Reading a minibinder's interface with a polyketide cyclase

The target was a polyketide cyclase from Streptosporangiaceae, possibly one domain of a larger protein. Its site combined exposed strand edges, neighboring loops and a greasy helical patch. All the structures and binding effects here came from prediction, not from laboratory tests.

Target sequence: MSYVIKTGVDINASREAVWDVLVDFPRYGEWSNFSRVQGTAQVGNRLSMKMSGFSFRPTVTVAEPGEQLQWSGTLISERLFLGRHSFILRANPDGTTHLTNHEEFSGGLTTLMQRFMKQGGDNGYTAFNAGLKRQVEDRVTQQNRT

Starting binder, 66 residues: MERLLRIIRAFAIFMHVNFGITKEEAAEVERAFSEALEEYLRRGGTVDNFDGDVDEEELAEAEAEE

In silico complex, binder last:
């Protein structure tokens, strides 16, 4: 059984500019709902993340510059709860970027999770998307003033 | 076991804070997840690939915001 949360946002910047912010893990606390992220965007590496009472140490499973970042990890056991989080970047026709923010939960606990996940279950993801958009666009604006 | 049950409680609070479920719903999540965990272990389930844990400083801040 799996449960998917999929959100998106358009960012007024190139995929490369979005990617640079997305993998700048030490600065996540400045703009995202993660209080701290450490690590590098290399397949096989573990990240260290903190958010809302939790430490997470997921493994980077995809790191394609300007295209896709993905990490995955378990809570307790993969048979009970496995999360796979993907950030997918596509160029819009005007050269701006569409981010798809996709998380799939699987394991036995996801059925119970679904019973409580009503129409507001994507709040944390939409907040992440908005923060990323703001950070990227602010960085591009600063660069344009040089 | 005690640590695993604490992780479930912390995750219920996380759902309240980040997914917008009510405090009453979070309490039900805690009970339902704890029962599922106990049954999983009773049936011989194993705990492996353990990638998440309670962060006590973060949890105290999240609980204070209830």
């Amino acid at each position: 059984m799996s449960y998917v949360i999929k959100t998106g946002v358009d960012i007024n910047a190139s995929r490369e500019a979005v990617w640079d912010v997305l993998v700048d893990f030490p600065r996540y606390g400045e703009w995202s709902n993660f209080s701290r992220v450490q690590g590098t965007a290399q397949v096989g590496n573990r990240l260290s993340m903190k958010m809302s009472g939790f430490s997470f140490r997921p493994t980077v499973t995809v790191a394609e510059p300007g295209e896709q970042l993905q990490w995955s990890g378990t809570l307790i056991s993969e048979r009970l709860f496995l999360g796979r989080h993907s950030f997918i970047l596509r160029a819009n026709p005007d050269g701006t970027t569409h981010l798809t923010n996709h998380e799939e939960f699987s394991g036995g606990l996801t059925t119970l999770m679904q019973r409580f996940m009503k129409q507001g279950g994507d709040n944390g993801y939409t907040a992440f998307n908005a923060g990323l958009k703001r950070q990227v666009e602010d960085r591009v604006t600063q660069q344009n003033r040089t | 076991m005690e640590r695993l049950l604490r992780i479930i409680r912390a995750f219920a609070i996380f759902m309240h804070v980040n997914f917008g479920i009510t405090k009453e719903e979070a309490a039900e999540v805690e009970r339902a997840f704890s029962e599922a965990l106990e049954e999983y272990l009773r049936r011989g389930g194993t705990v492996d690939n353990f990638d998440g844990d309670v962060d006590e400083e973060e949890l105290a801040e999240a609980e204070a915001e209830e």

At the start, the binder's first helix laid F11, F14 and F19 against hydrophobic target residues, including F54, L75 and Y125. Its second helix covered target L109, L112, M113 and F116, and the following loop hydrogen-bonded to the target's backbone. Each trial mutated the binder and was compared with the baseline, the best design up to that point.

With L4F+L59F in the first trial, predicted binding was about the same, and the baseline stayed. L4 in the first helix had rested on target I76, but phenylalanine found no steady partner. F59 in the third helix only grazed target G53, where leucine had packed. The larger rings apparently added little.

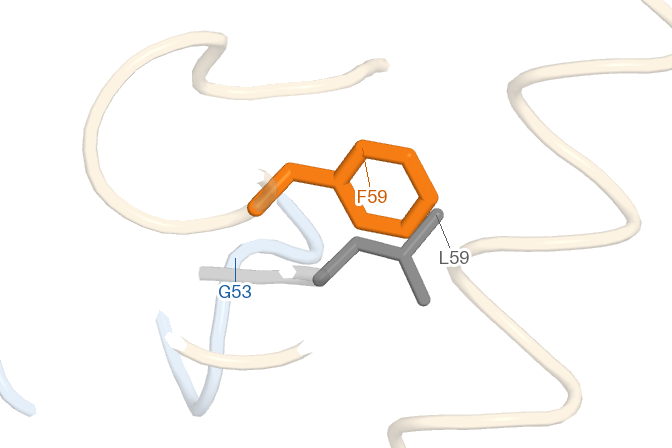
L59F near target G53, with the old side chain in gray, the new one in orange and the target in blue. Throughout, dashed lines are the polar contacts of just the one model drawn; the text counts only contacts that most of the models share.

The second trial, D48T+G52E, was predicted to enhance affinity and became the baseline. In the loop, D48 had hardly reached the target, whereas T48 made a backbone hydrogen bond with target I76. Position 52 traded a backbone bond with target T74 for packing on F54 and L75, probably through glutamate's carbon stem. Binder N49 also gained bonds to target T74 and I76, suggesting a better-seated loop.

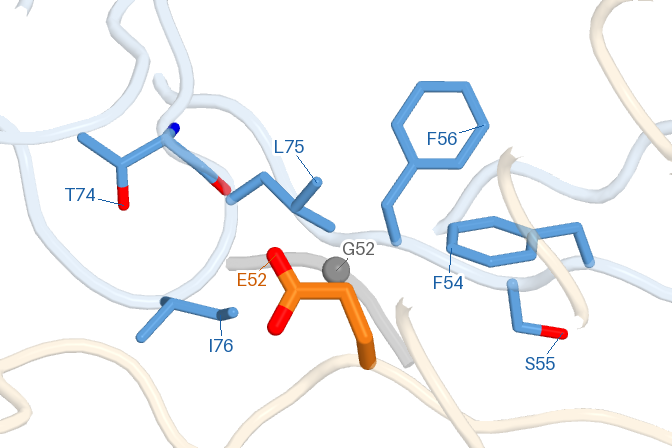
G52E beside target F54, L75 and I76.

In the third trial, V17L+E25F+E58Q destabilized the modelled complex and was dropped. V17 had brushed target S52, E25 in the second helix had lain on target F116, and E58 in the third had formed a salt bridge with target K50. Losing that charge pair may have hurt, but no reliable pose emerged to show it.

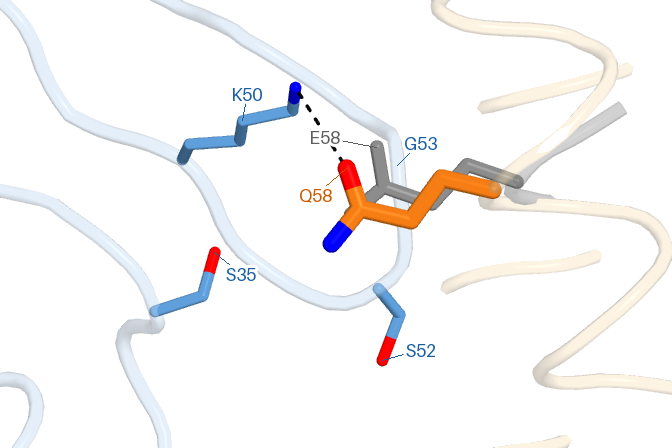
E58Q near target S35, K50 and G53.

Had the binder taken on N49T+L59A, the fourth trial, the expected result was a loss of binding. N49 had hydrogen-bonded to target T74 and I76, while L59 was by now marginal. The model could not place this variant confidently, though a shorter, branched threonine might struggle to reproduce asparagine's bonds.

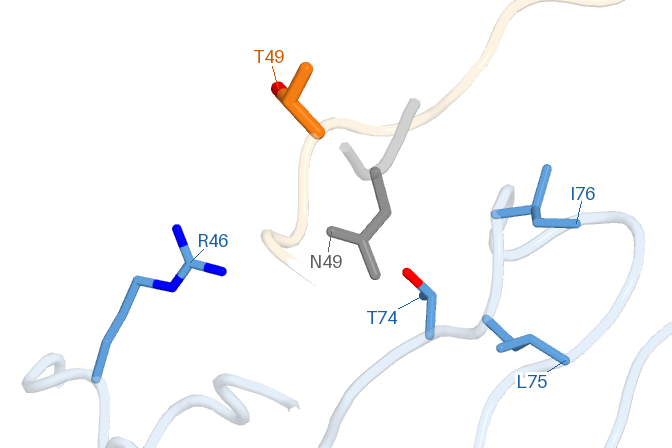
N49T beside target T74 and I76.

With I8Q+A10K+A62D in the fifth trial, predicted binding was far weaker. I8 and A10 in the first helix had packed on target I76 and F54, and A62 in the third on target S52. The new pose was uncertain, but polar or charged groups plausibly suited these snug contacts poorly.

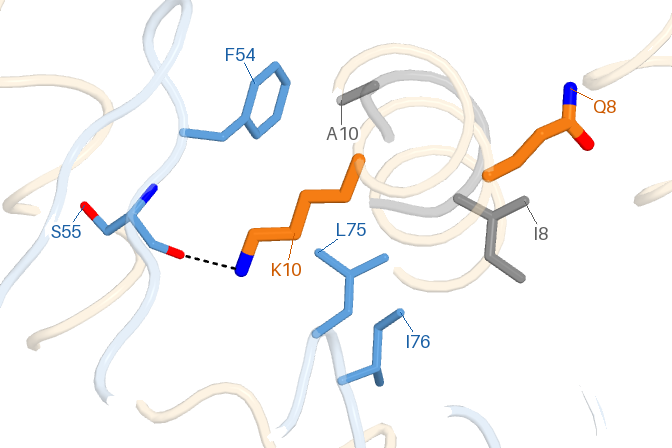
I8Q and A10K near target F54 and I76.

The sixth trial, D53W+D55Y, came out as affinity-reducing in the prediction. Both aspartates had made backbone bonds, to target S55 and G53 respectively. W53 instead packed on target F56 and L75, and Y55 on G53 and F54. Binder I7 and F11 lost touch with target F54, so the new rings may have displaced useful packing.

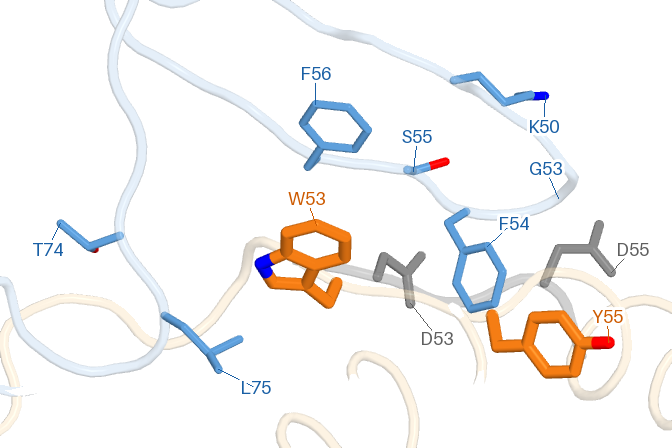
D53W and D55Y among target G53, F54, S55 and F56.

In the seventh trial, V17F+N18Q greatly stabilized the modelled complex and became the baseline. Late in the first helix, F17 packed on target S52, which valine had only skimmed. Q18 gave up asparagine's hydrogen bond to target S52, kept the backbone bond with G124 and added packing on G124 and Y125. Binder F19 now also reached target I5, F105 and M113. Together, the longer side chains seemed to settle this end of the helix.

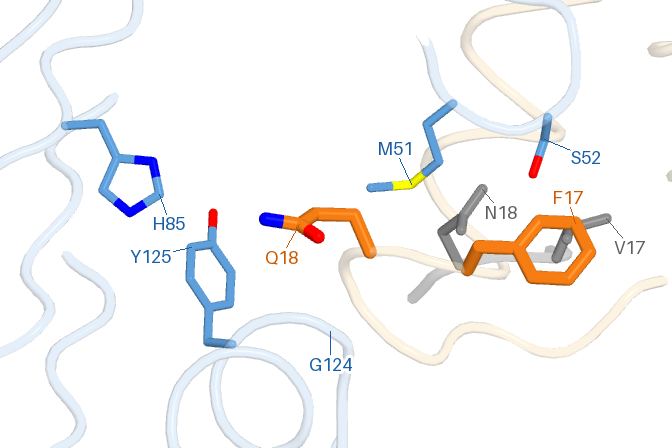
V17F and N18Q near target M51, S52, G124 and Y125.

Had the binder adopted Q18D+F19E, the eighth trial, the predicted loss of binding would have been large. Q18 had lain against target M51 and Y125, and F19 in the hydrophobic pocket next door. No trustworthy pose resulted, and burying two carboxylates there was probably costly.

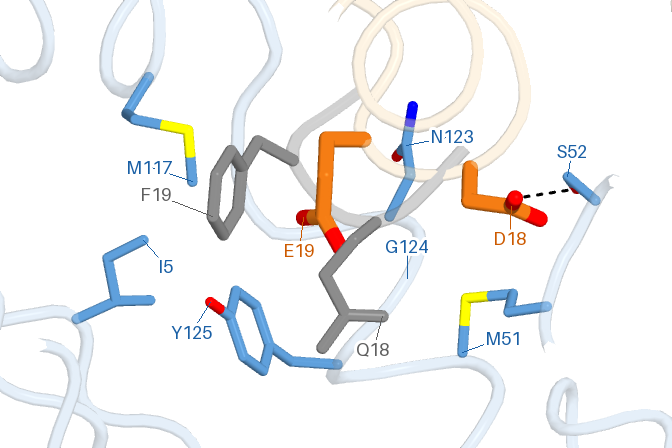
Q18D and F19E near target I5, M51, M117 and Y125.

With F11M+D51Q in the ninth trial, computed binding was far weaker. F11 had packed on target F54, L75 and F81, and the loop's D51 had paired with target R46. An aromatic ring and a charge vanished together, and without a dependable pose their effects could not be separated.

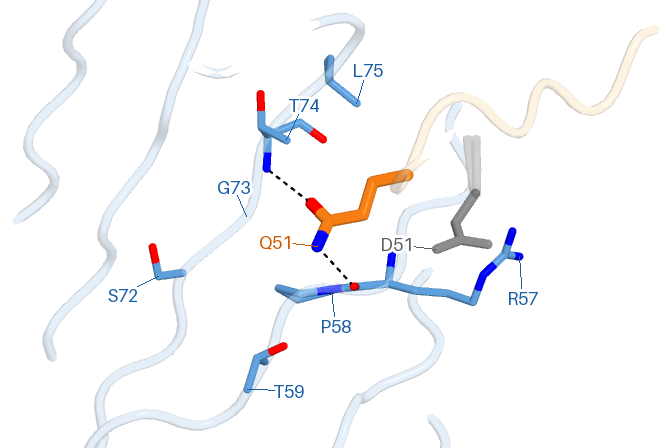
D51Q near target R57, G73 and T74.

The tenth trial, E25N+L37R+D53Q, was predicted to reduce affinity sharply. E25 had touched target F116, L37 in the second helix had packed on target I76, and D53 had bonded to the backbone of target S55. The placement was unreliable, though arginine seemed a poor partner for isoleucine.

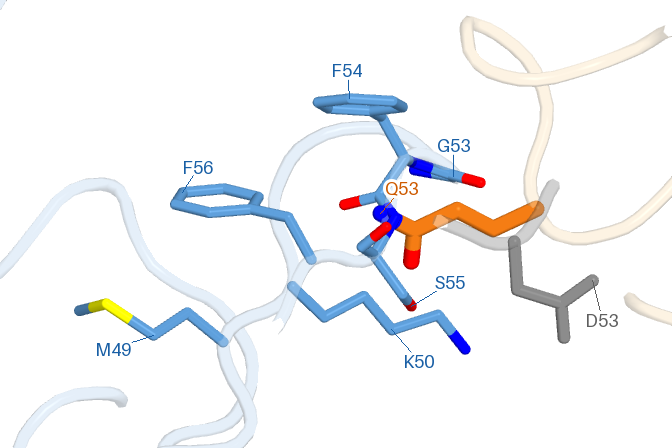
D53Q, laid onto the earlier design's pose, near target F54, S55 and F56.

In the eleventh trial, F19S+D51Y strongly destabilized the predicted complex, again without a convincing pose. Serine was presumably too small and polar for the pocket F19 had filled, and tyrosine could not supply D51's salt bridge to target R46. Either could have accounted for the drop.

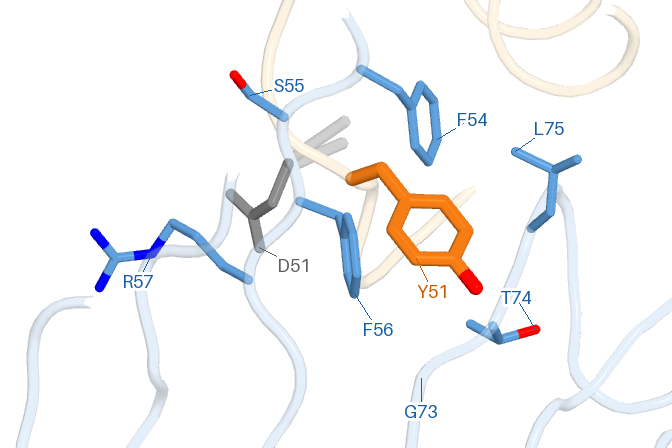
D51Y near target F56, R57 and T74.

Had I7Y+I8L, the twelfth trial, been taken on, a large loss of binding was expected. Y7 packed on target F54 and L75, which isoleucine had scarcely touched, and hydrogen-bonded to the backbone of S55. L8 kept the contact with target I76. However, binder N49 lost its bonds to target T74 and I76, so the helix may have gained at the loop's expense.

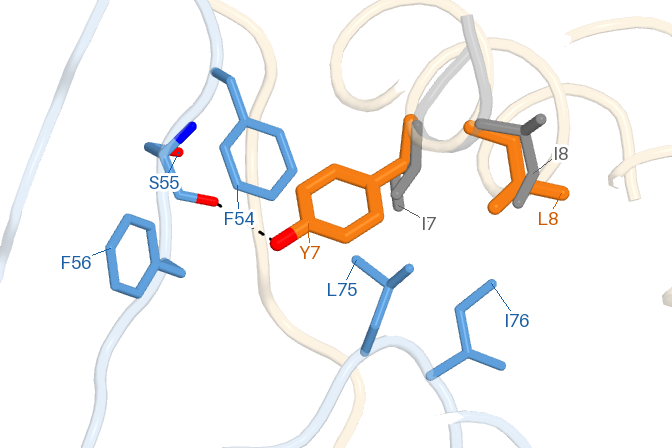
I7Y and I8L beside target F54, S55, L75 and I76.

With E25Q+D51E in the thirteenth trial, predicted binding was far weaker. Q25 still lay on target F116, and E51 kept the salt bridge to target R46 but lost aspartate's packing on R46 and R57. Binder E52 lost its bond to the backbone of target I76. These modest shifts did not fully explain so large a fall.

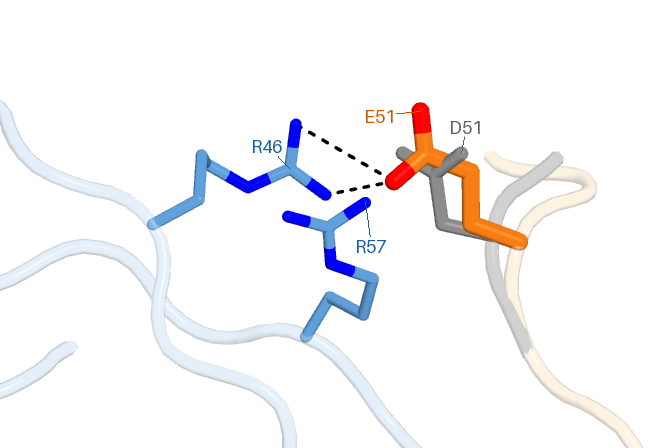
D51E with target R46 and R57.

The fourteenth trial, V47W+E52Y, was computed to be strongly affinity-reducing. In the loop, W47 packed on target I76 as valine had. Y52 spread onto target F56 and F81, among others, and bonded to the backbone of T74 instead of I76. Meanwhile binder Q18 lost packing on target G124 and Y125, and F19 lost target I5. Bulk in the loop may have unseated the first helix.

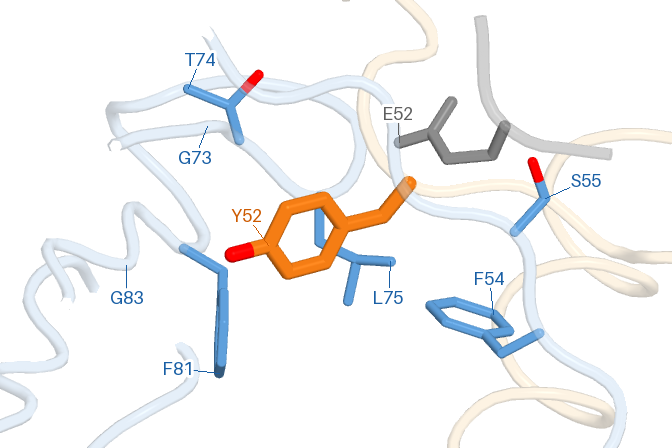
E52Y among target F54, T74, L75 and F81.

In the fifteenth trial, A32V+E35A stabilized the modelled complex and became the baseline. In the second helix, V32 kept alanine's contact with target L112, plausibly offering it more nonpolar surface. Position 35 had no steady partner before or after. Binder F17 gained a backbone bond with target G124, while D51 lost packing on target R46.

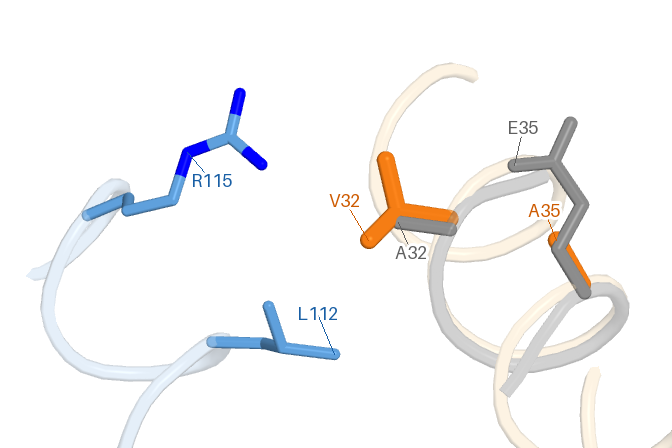
A32V and E35A near target L112 and R115.

Were the binder to take on I13V+H16R+E65A, the sixteenth trial, the prediction was improved binding, so these were carried forward. Position 13 only grazed target S52 with either side chain. Position 16 in the same helix and position 65 in the tail had no stable contacts before or after. The contacts did not explain this gain.

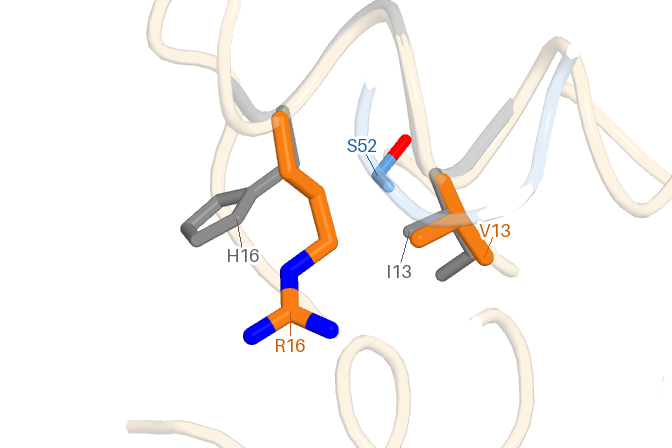
I13V and H16R near target S52.

With V13T+E52A in the seventeenth trial, predicted binding was far weaker. T13 remained marginal at target S52. A52 still touched target F54 but lost glutamate's packing on L75 and its bond to the backbone of I76. Binder F14, M15 and F17 lost contacts too, suggesting that the disturbance reached the first helix.

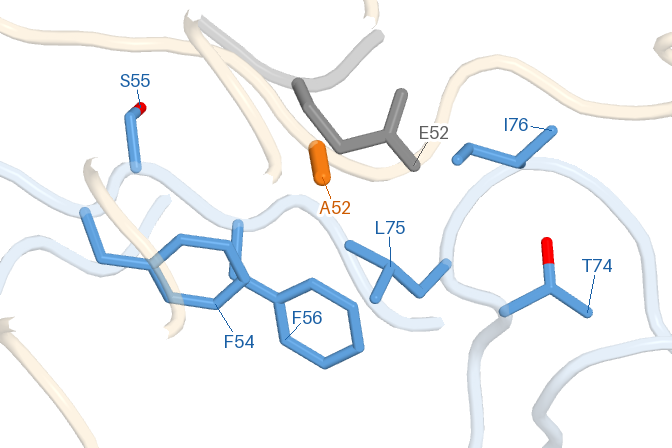
E52A beside target F54, L75 and I76.

The best design was that of the sixteenth trial, carrying I13V+H16R+V17F+N18Q+A32V+E35A+D48T+G52E+E65A. It was predicted to bind far better than the start, with a confidently modelled interface.

Final binder: MERLLRIIRAFAVFMRFQFGITKEEAAEVERVFSAALEEYLRRGGTVTNFDEDVDEEELAEAEAAE

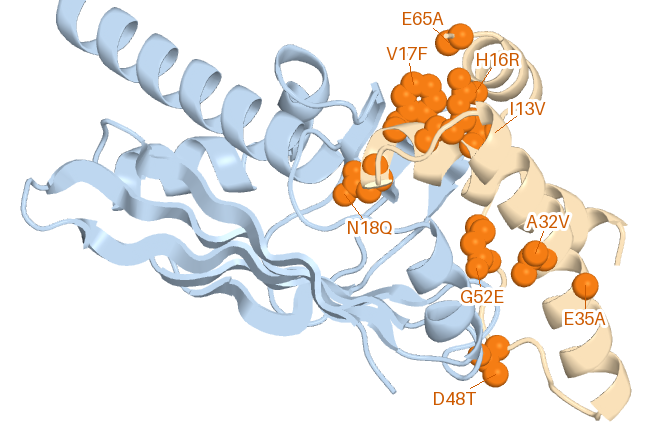
The final complex, with the target in pale blue, the binder in pale orange and side chains that differ from the start as orange spheres.

So what did this target want? Mutations always came in groups, so the preferences of single positions remain inferences. The predictions favored aromatic binder residues F11 and F14 around target F54, F19 in the pocket by target M113 and Y125, and F17 with Q18 near target S52 and G124. They favored nonpolar V32 and F33 on target L112, and I8 and L37 on target I76. In the loop, they favored T48, N49 and E52 hydrogen-bonding around target T74 and I76, with acidic D51 facing target R46 and, further along, E58 facing target K50.

They disfavored designs with charged or small polar groups at the hydrophobic contacts, replacements for D51, or large rings at positions 7, 47, 52, 53 and 55. Extra local packing was no guarantee of predicted gain when the helix or loop lost its hold elsewhere.